Refining a nanobody against a CARD domain-containing protein

The starting design is a 119-residue nanobody that rests all three binding loops on the helices and loops of a CARD domain-containing protein from Aldrovandia affinis. Nothing here is measured: the structures and all effects on binding are computed predictions.

Target: MAAMGDPEEKASTHSYMVDGKHFVDQNQVQLKERVKLVKPILDRLLEKDILVPEMYDTIEVEKTSYNQMRCLLHKVIFPGSNKVKDEFCRILEEKESNLMRELRGLKYNQVSLQESAESGETPGARKLGME

Starting nanobody: QVKLQESGGGLVQPGESLTLSCAVSVRDFFFLILGWYRQAPGKQREMVASILNVYSIDYLDSVKGRFTVSRDNTKNTVKLQMNSLKPEDTAIYYCNARDYGFDGTVDYWGQGTQVTVSS

Numbering runs sequentially along each chain, without an antibody scheme. In CDR1, Phe30 and Phe31 lie against the helical surface around target Met55. CDR2 hydrogen-bonds to the target backbone at Lys48, Ile50 and Ser81. In CDR3, Asp99 forms a salt bridge with target Lys75, while Tyr100 leans on target Pro79. Each design is compared with the baseline, the best one so far.

The first design combines F31D and I33Y. Phe31 nestles among target Met55, Thr58, Ile59, Lys75 and Val76, and Ile33 touches target Pro79. Predicted binding is greatly diminished, and no reliable pose emerges. Burying a charged aspartate in that largely nonpolar patch is probably costly.

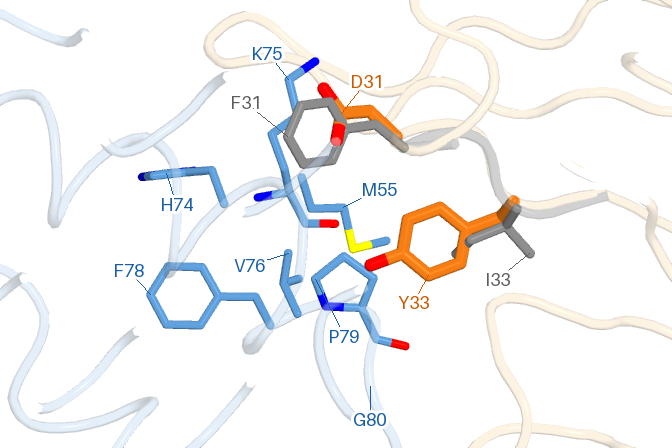
F31D and I33Y near target Met55 and Pro79, overlaid on the baseline pose, with old side chains gray, new ones orange and target residues blue. Only one of the repeated predictions is pictured each time, with dashes for its possible hydrogen bonds; only those that persist from model to model count as bonds in the text.

Next come F30N, L52V and Y100V. Phe30 covers target Glu54 and Met55, while Leu52 and Tyr100 meet target Pro79. This nanobody is expected to grip far worse. Its placement is uncertain, but three smaller side chains plausibly leave too little surface in contact.

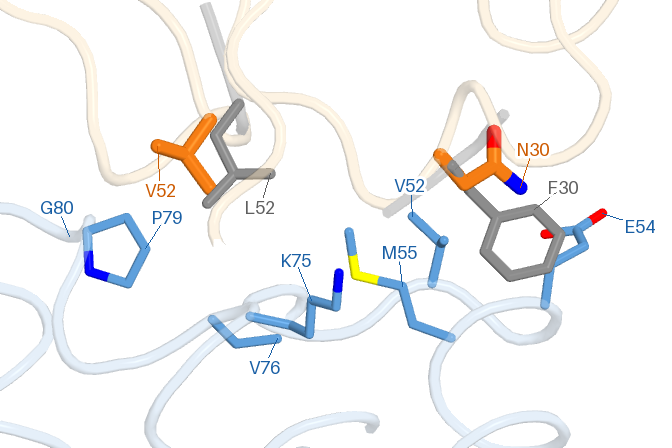
F30N and L52V beside target Glu54, Met55 and Pro79.

F30Y and F31N replace both phenylalanines around target Met55. Modelled binding goes down sharply, with no convincing docked arrangement. Both substitutions add polarity, which may suit the greasy methionine poorly.

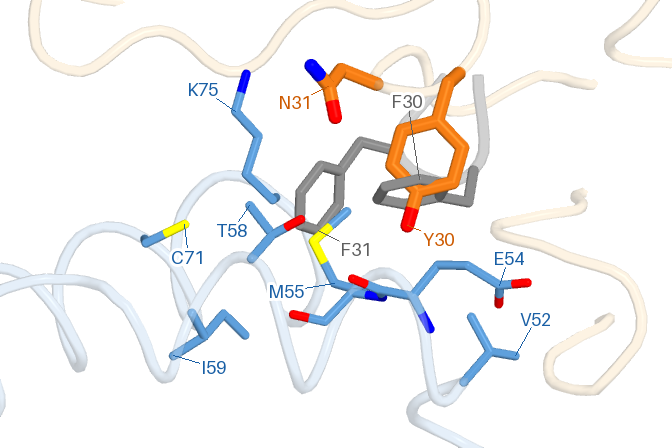
F30Y and F31N around target Glu54, Met55 and Thr58.

Here F31W, N53Y and S56G are examined. Phe31 occupies the nonpolar patch, and Asn53 and Ser56 bond to the backbone of target Ile50 and Ser81, respectively. Predicted binding is diminished. Trp31 keeps the old contacts and adds target Cys71, but Tyr53 only grazes the surface and Gly56 lets go. Their hydrogen bonds vanish, as does the one from Tyr55 to target Ser81, which likely outweighs the extra packing.

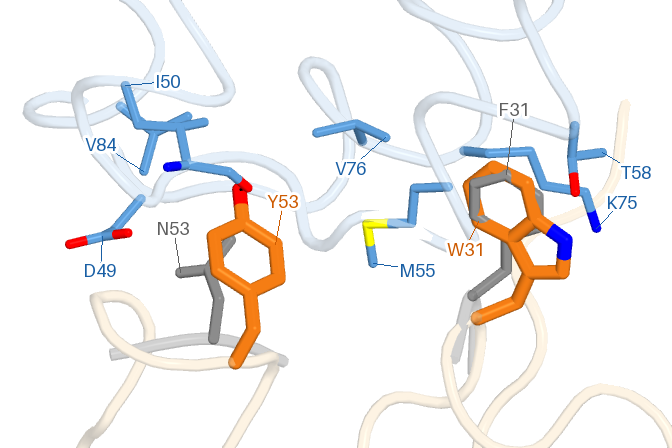
F31W and N53Y with target Asp49, Ile50 and Met55.

Y55F, D99G and Y100W change residues that engage, in turn, the target's Lys48 backbone, Lys75 charge and Pro79 ring. With them, the computed grip is far worse, and the pose is unresolved. Losing the salt bridge is one possible cause.

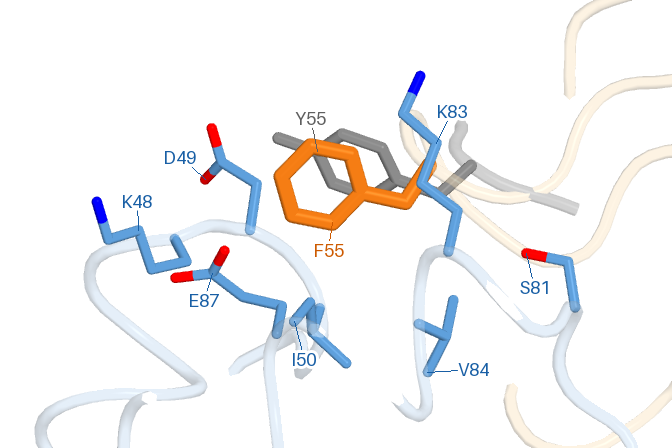
Y55F among target Lys48, Ile50, Lys83 and Val84.

F30R, I33Y and L52M alter the phenylalanine on target Glu54 and Met55 and two aliphatic residues on target Pro79. Predicted binding falls steeply, leaving no dependable pose. Arginine could in principle pair with the glutamate, but any such benefit seems too small to offset disturbed packing.

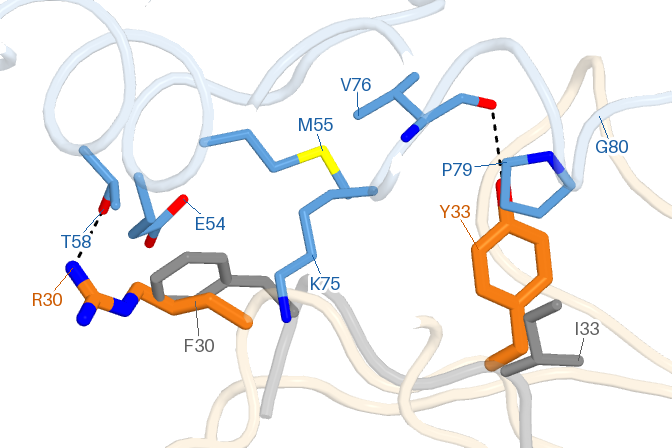
F30R and I33Y near target Glu54, Met55 and Pro79.

Another design pairs F31S with Y55F. Phe31 fills the nonpolar patch, while Tyr55 bonds to target Lys48 and lies against target Ile50, Lys83 and Val84. Binding is diminished in the model, which cannot place the nanobody firmly. Serine is probably too small and polar to stand in for the ring.

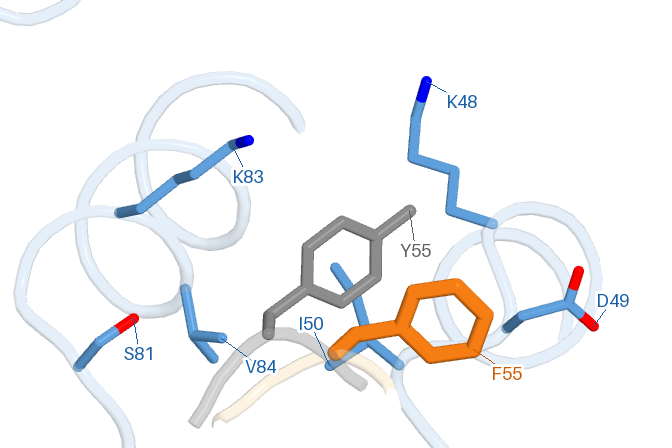
Y55F beside target Lys48, Ile50 and Val84.

Y55L, Y100W and T105I replace that same Tyr55, the tyrosine on target Pro79, and a threonine with no stable contact. This nanobody is predicted to grip better and becomes the baseline. Leu55 gives up the bond to target Lys48 but retains the other contacts, and Asn53 now nestles against target Ile50. Trp100 spans target Phe78 and Pro79, and its backbone bonds to target Lys75. Since Ile105 makes no lasting contact, the broader tryptophan ring is a likely contributor. Its earlier poor showing may reflect the accompanying substitutions.

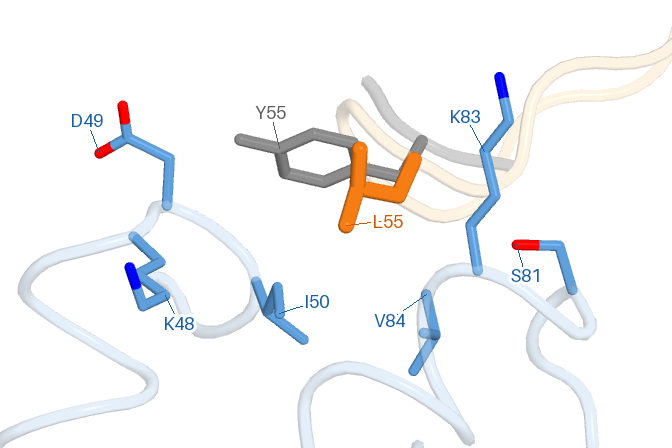
Y55L among target Ile50, Ser81, Lys83 and Val84.

F30L, L52R and D99Y act on the contacts with target Glu54 and Met55, Pro79, and Lys75, respectively. Computed binding goes far down, and no clear pose forms. Removing the acid that pairs with the lysine while adding a positive charge nearby could be to blame.

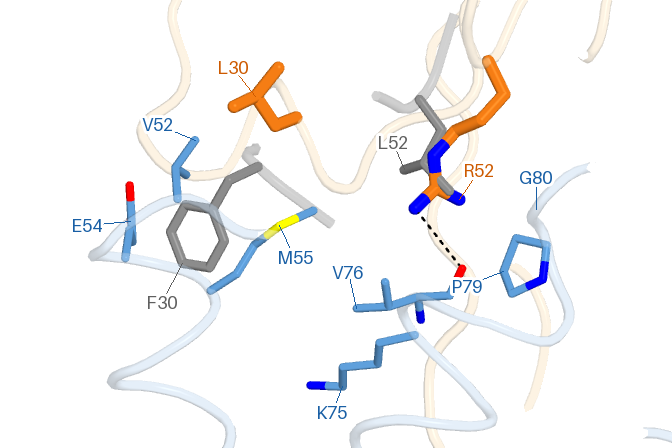
L52R and F30L around target Met55, Lys75 and Pro79.

Now consider L52F, V54R and D103E. Leu52 touches target Pro79, Val54 touches target Asp49, and Asp103 has no regular partner. Predicted binding is enhanced, so all three carry forward. Phe52 reaches across target Met55, Val76, Pro79 and Gly80, Arg54 bonds to the backbone of target Lys48, and Glu103 stays free. Ser56 gains another bond to target Ser81, though Asn53 loses its packing. Fuller nonpolar coverage and the new hydrogen bonds plausibly share the credit.

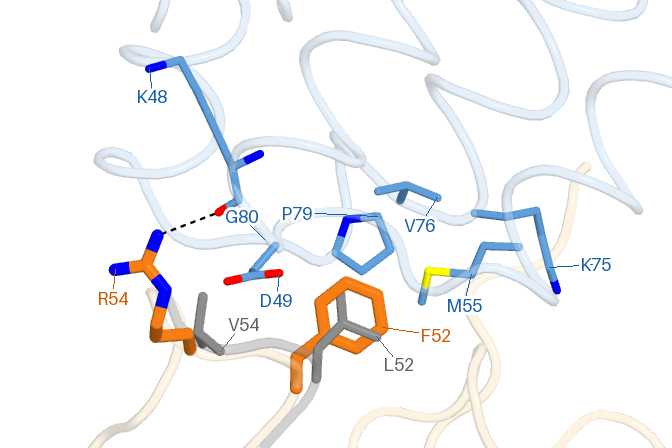
L52F and V54R with target Lys48, Met55, Val76 and Pro79.

F31W and N53M follow. Phe31 now contacts target Met55, Thr58, Lys75 and Val76, while Asn53 brushes target Ile50 and Val84. The modelled grip is far worse. Yet Trp31 adds target Ile59, Met53 settles on target Ile50 and Met55, and Arg54 gains a salt bridge to target Asp49. Leu55 does slip off target Lys83, but the contacts do not explain so large a drop.

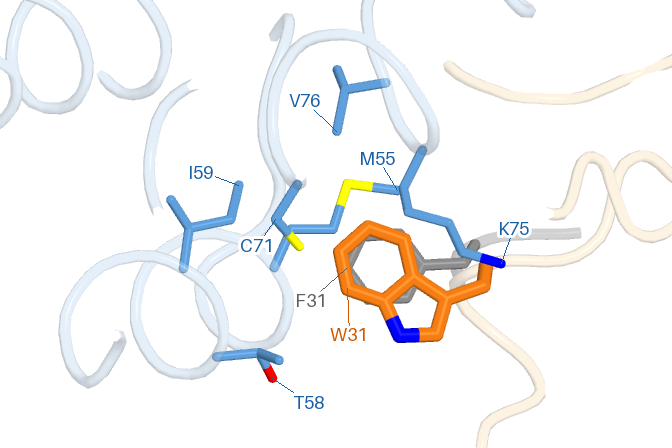
F31W among target Met55, Thr58, Ile59 and Lys75.

F31G and F102Y change the ring in the nonpolar patch and the ring against target Arg70, His74 and Lys75. Expected binding goes down. Tyr102 stays in place, trading target Lys75 for Cys71, but Gly31 hardly reaches the surface and Phe52 loses target Met55. The space left by glycine is the likelier problem.

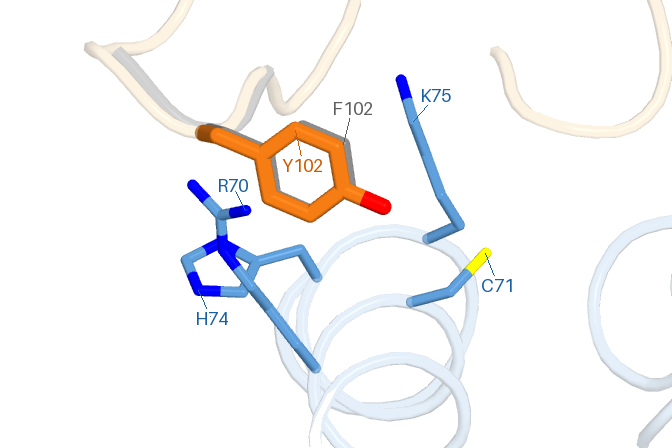
F102Y beside target Arg70, Cys71 and His74.

Here F30L, F31Y and F102N alter those same two rings along with Phe30, which rests on target Val52, Glu54 and Met55. Computed binding is diminished. Leu30 preserves its contacts, but Tyr31 holds only target Met55 and Lys75, and Asn102 merely skims the surface. Phe52 leaves target Met55, while Asp99 and Trp100 lose their bonds to target Lys75. This suggests that the phenylalanines help position their neighbors.

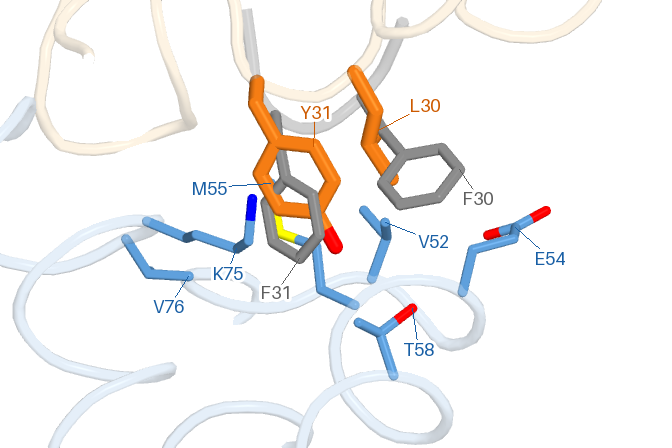
F31Y and F30L near target Val52, Met55 and Lys75.

F31V, F52L and S56N replace two rings touching target Met55 and Val76, plus the serine bonded to target Ser81. This nanobody is predicted to grip far worse, with no trustworthy pose. Leucine served at position 52 in the starting design, so shrinking both rings together may be what hurts most.

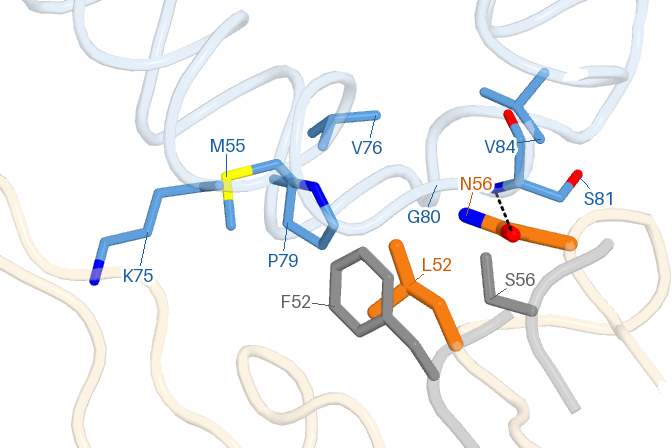
F52L and S56N around target Val76, Pro79 and Ser81.

I33K and S56T change the isoleucine on target Pro79 and that same serine. Modelled binding goes up, making this the baseline. Lys33 hydrogen-bonds to the backbone of target Pro79. Thr56 keeps only the backbone bond to target Ser81 but adds packing there and on Gly80, while Phe102 loses target Lys75. This target loop seems to welcome both a donor for its carbonyl and threonine's extra methyl group.

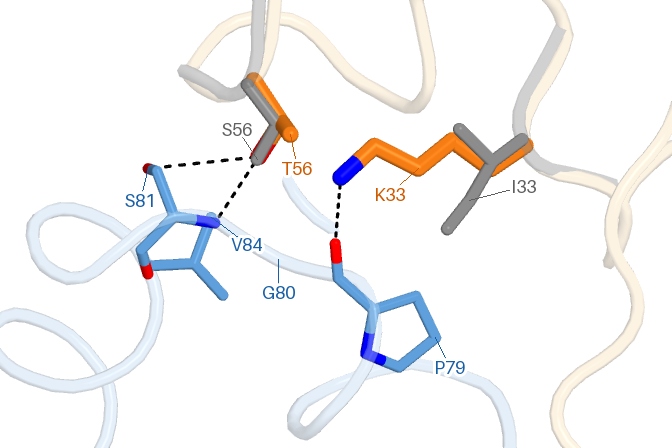
S56T and I33K beside target Pro79, Gly80 and Ser81.

F30D and F31I revisit the phenylalanines flanking target Met55. Predicted binding is greatly diminished. Asp30 disengages, perhaps repelled by target Glu54, and Ile31 touches only target Lys75. CDR3 gains contacts with target His74 and Lys75, but CDR2 loses some with target Lys48, Met55 and Ser81, suggesting a shift across the interface.

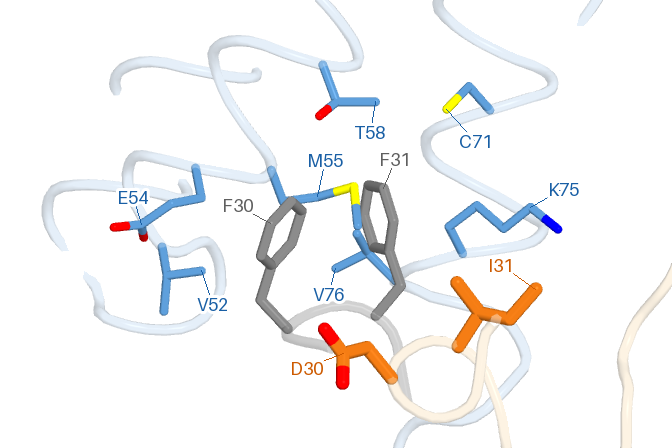
F31I and F30D near target Glu54, Met55 and Lys75.

The best design overall carries I33K, L52F, V54R, Y55L, S56T, Y100W, D103E and T105I. It is predicted to bind far better than the start, with a confidently modelled interface.

Final nanobody: QVKLQESGGGLVQPGESLTLSCAVSVRDFFFLKLGWYRQAPGKQREMVASIFNRLTIDYLDSVKGRFTVSRDNTKNTVKLQMNSLKPEDTAIYYCNARDWGFEGIVDYWGQGTQVTVSS

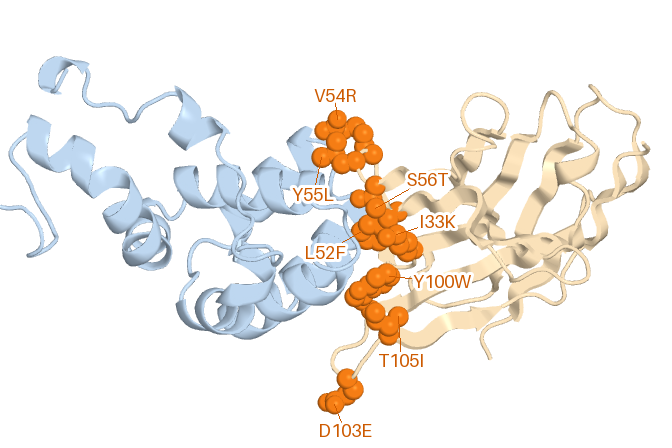
The final complex, with the target pale blue, the nanobody pale orange and the substituted side chains as orange spheres.

The predictions favor aromatic packing across target Met55, Val76, Phe78 and Pro79, supplied by the nanobody's Phe30, Phe31, Phe52 and Trp100. Around that core, they favor a ring at 102 against target Arg70 and His74, leucine at 55 against target Ile50 and Val84, and an acid at 99 for target Lys75. Hydrogen-bonding side chains at 33, 53, 54 and 56 engage the target's backbone. Because substitutions always come in groups, these individual roles remain inferences. The changes to avoid are those that recur only in designs with weaker predicted binding: removing Asp99 and, above all, replacing Phe30 or Phe31, whether with something smaller, more polar or bulkier.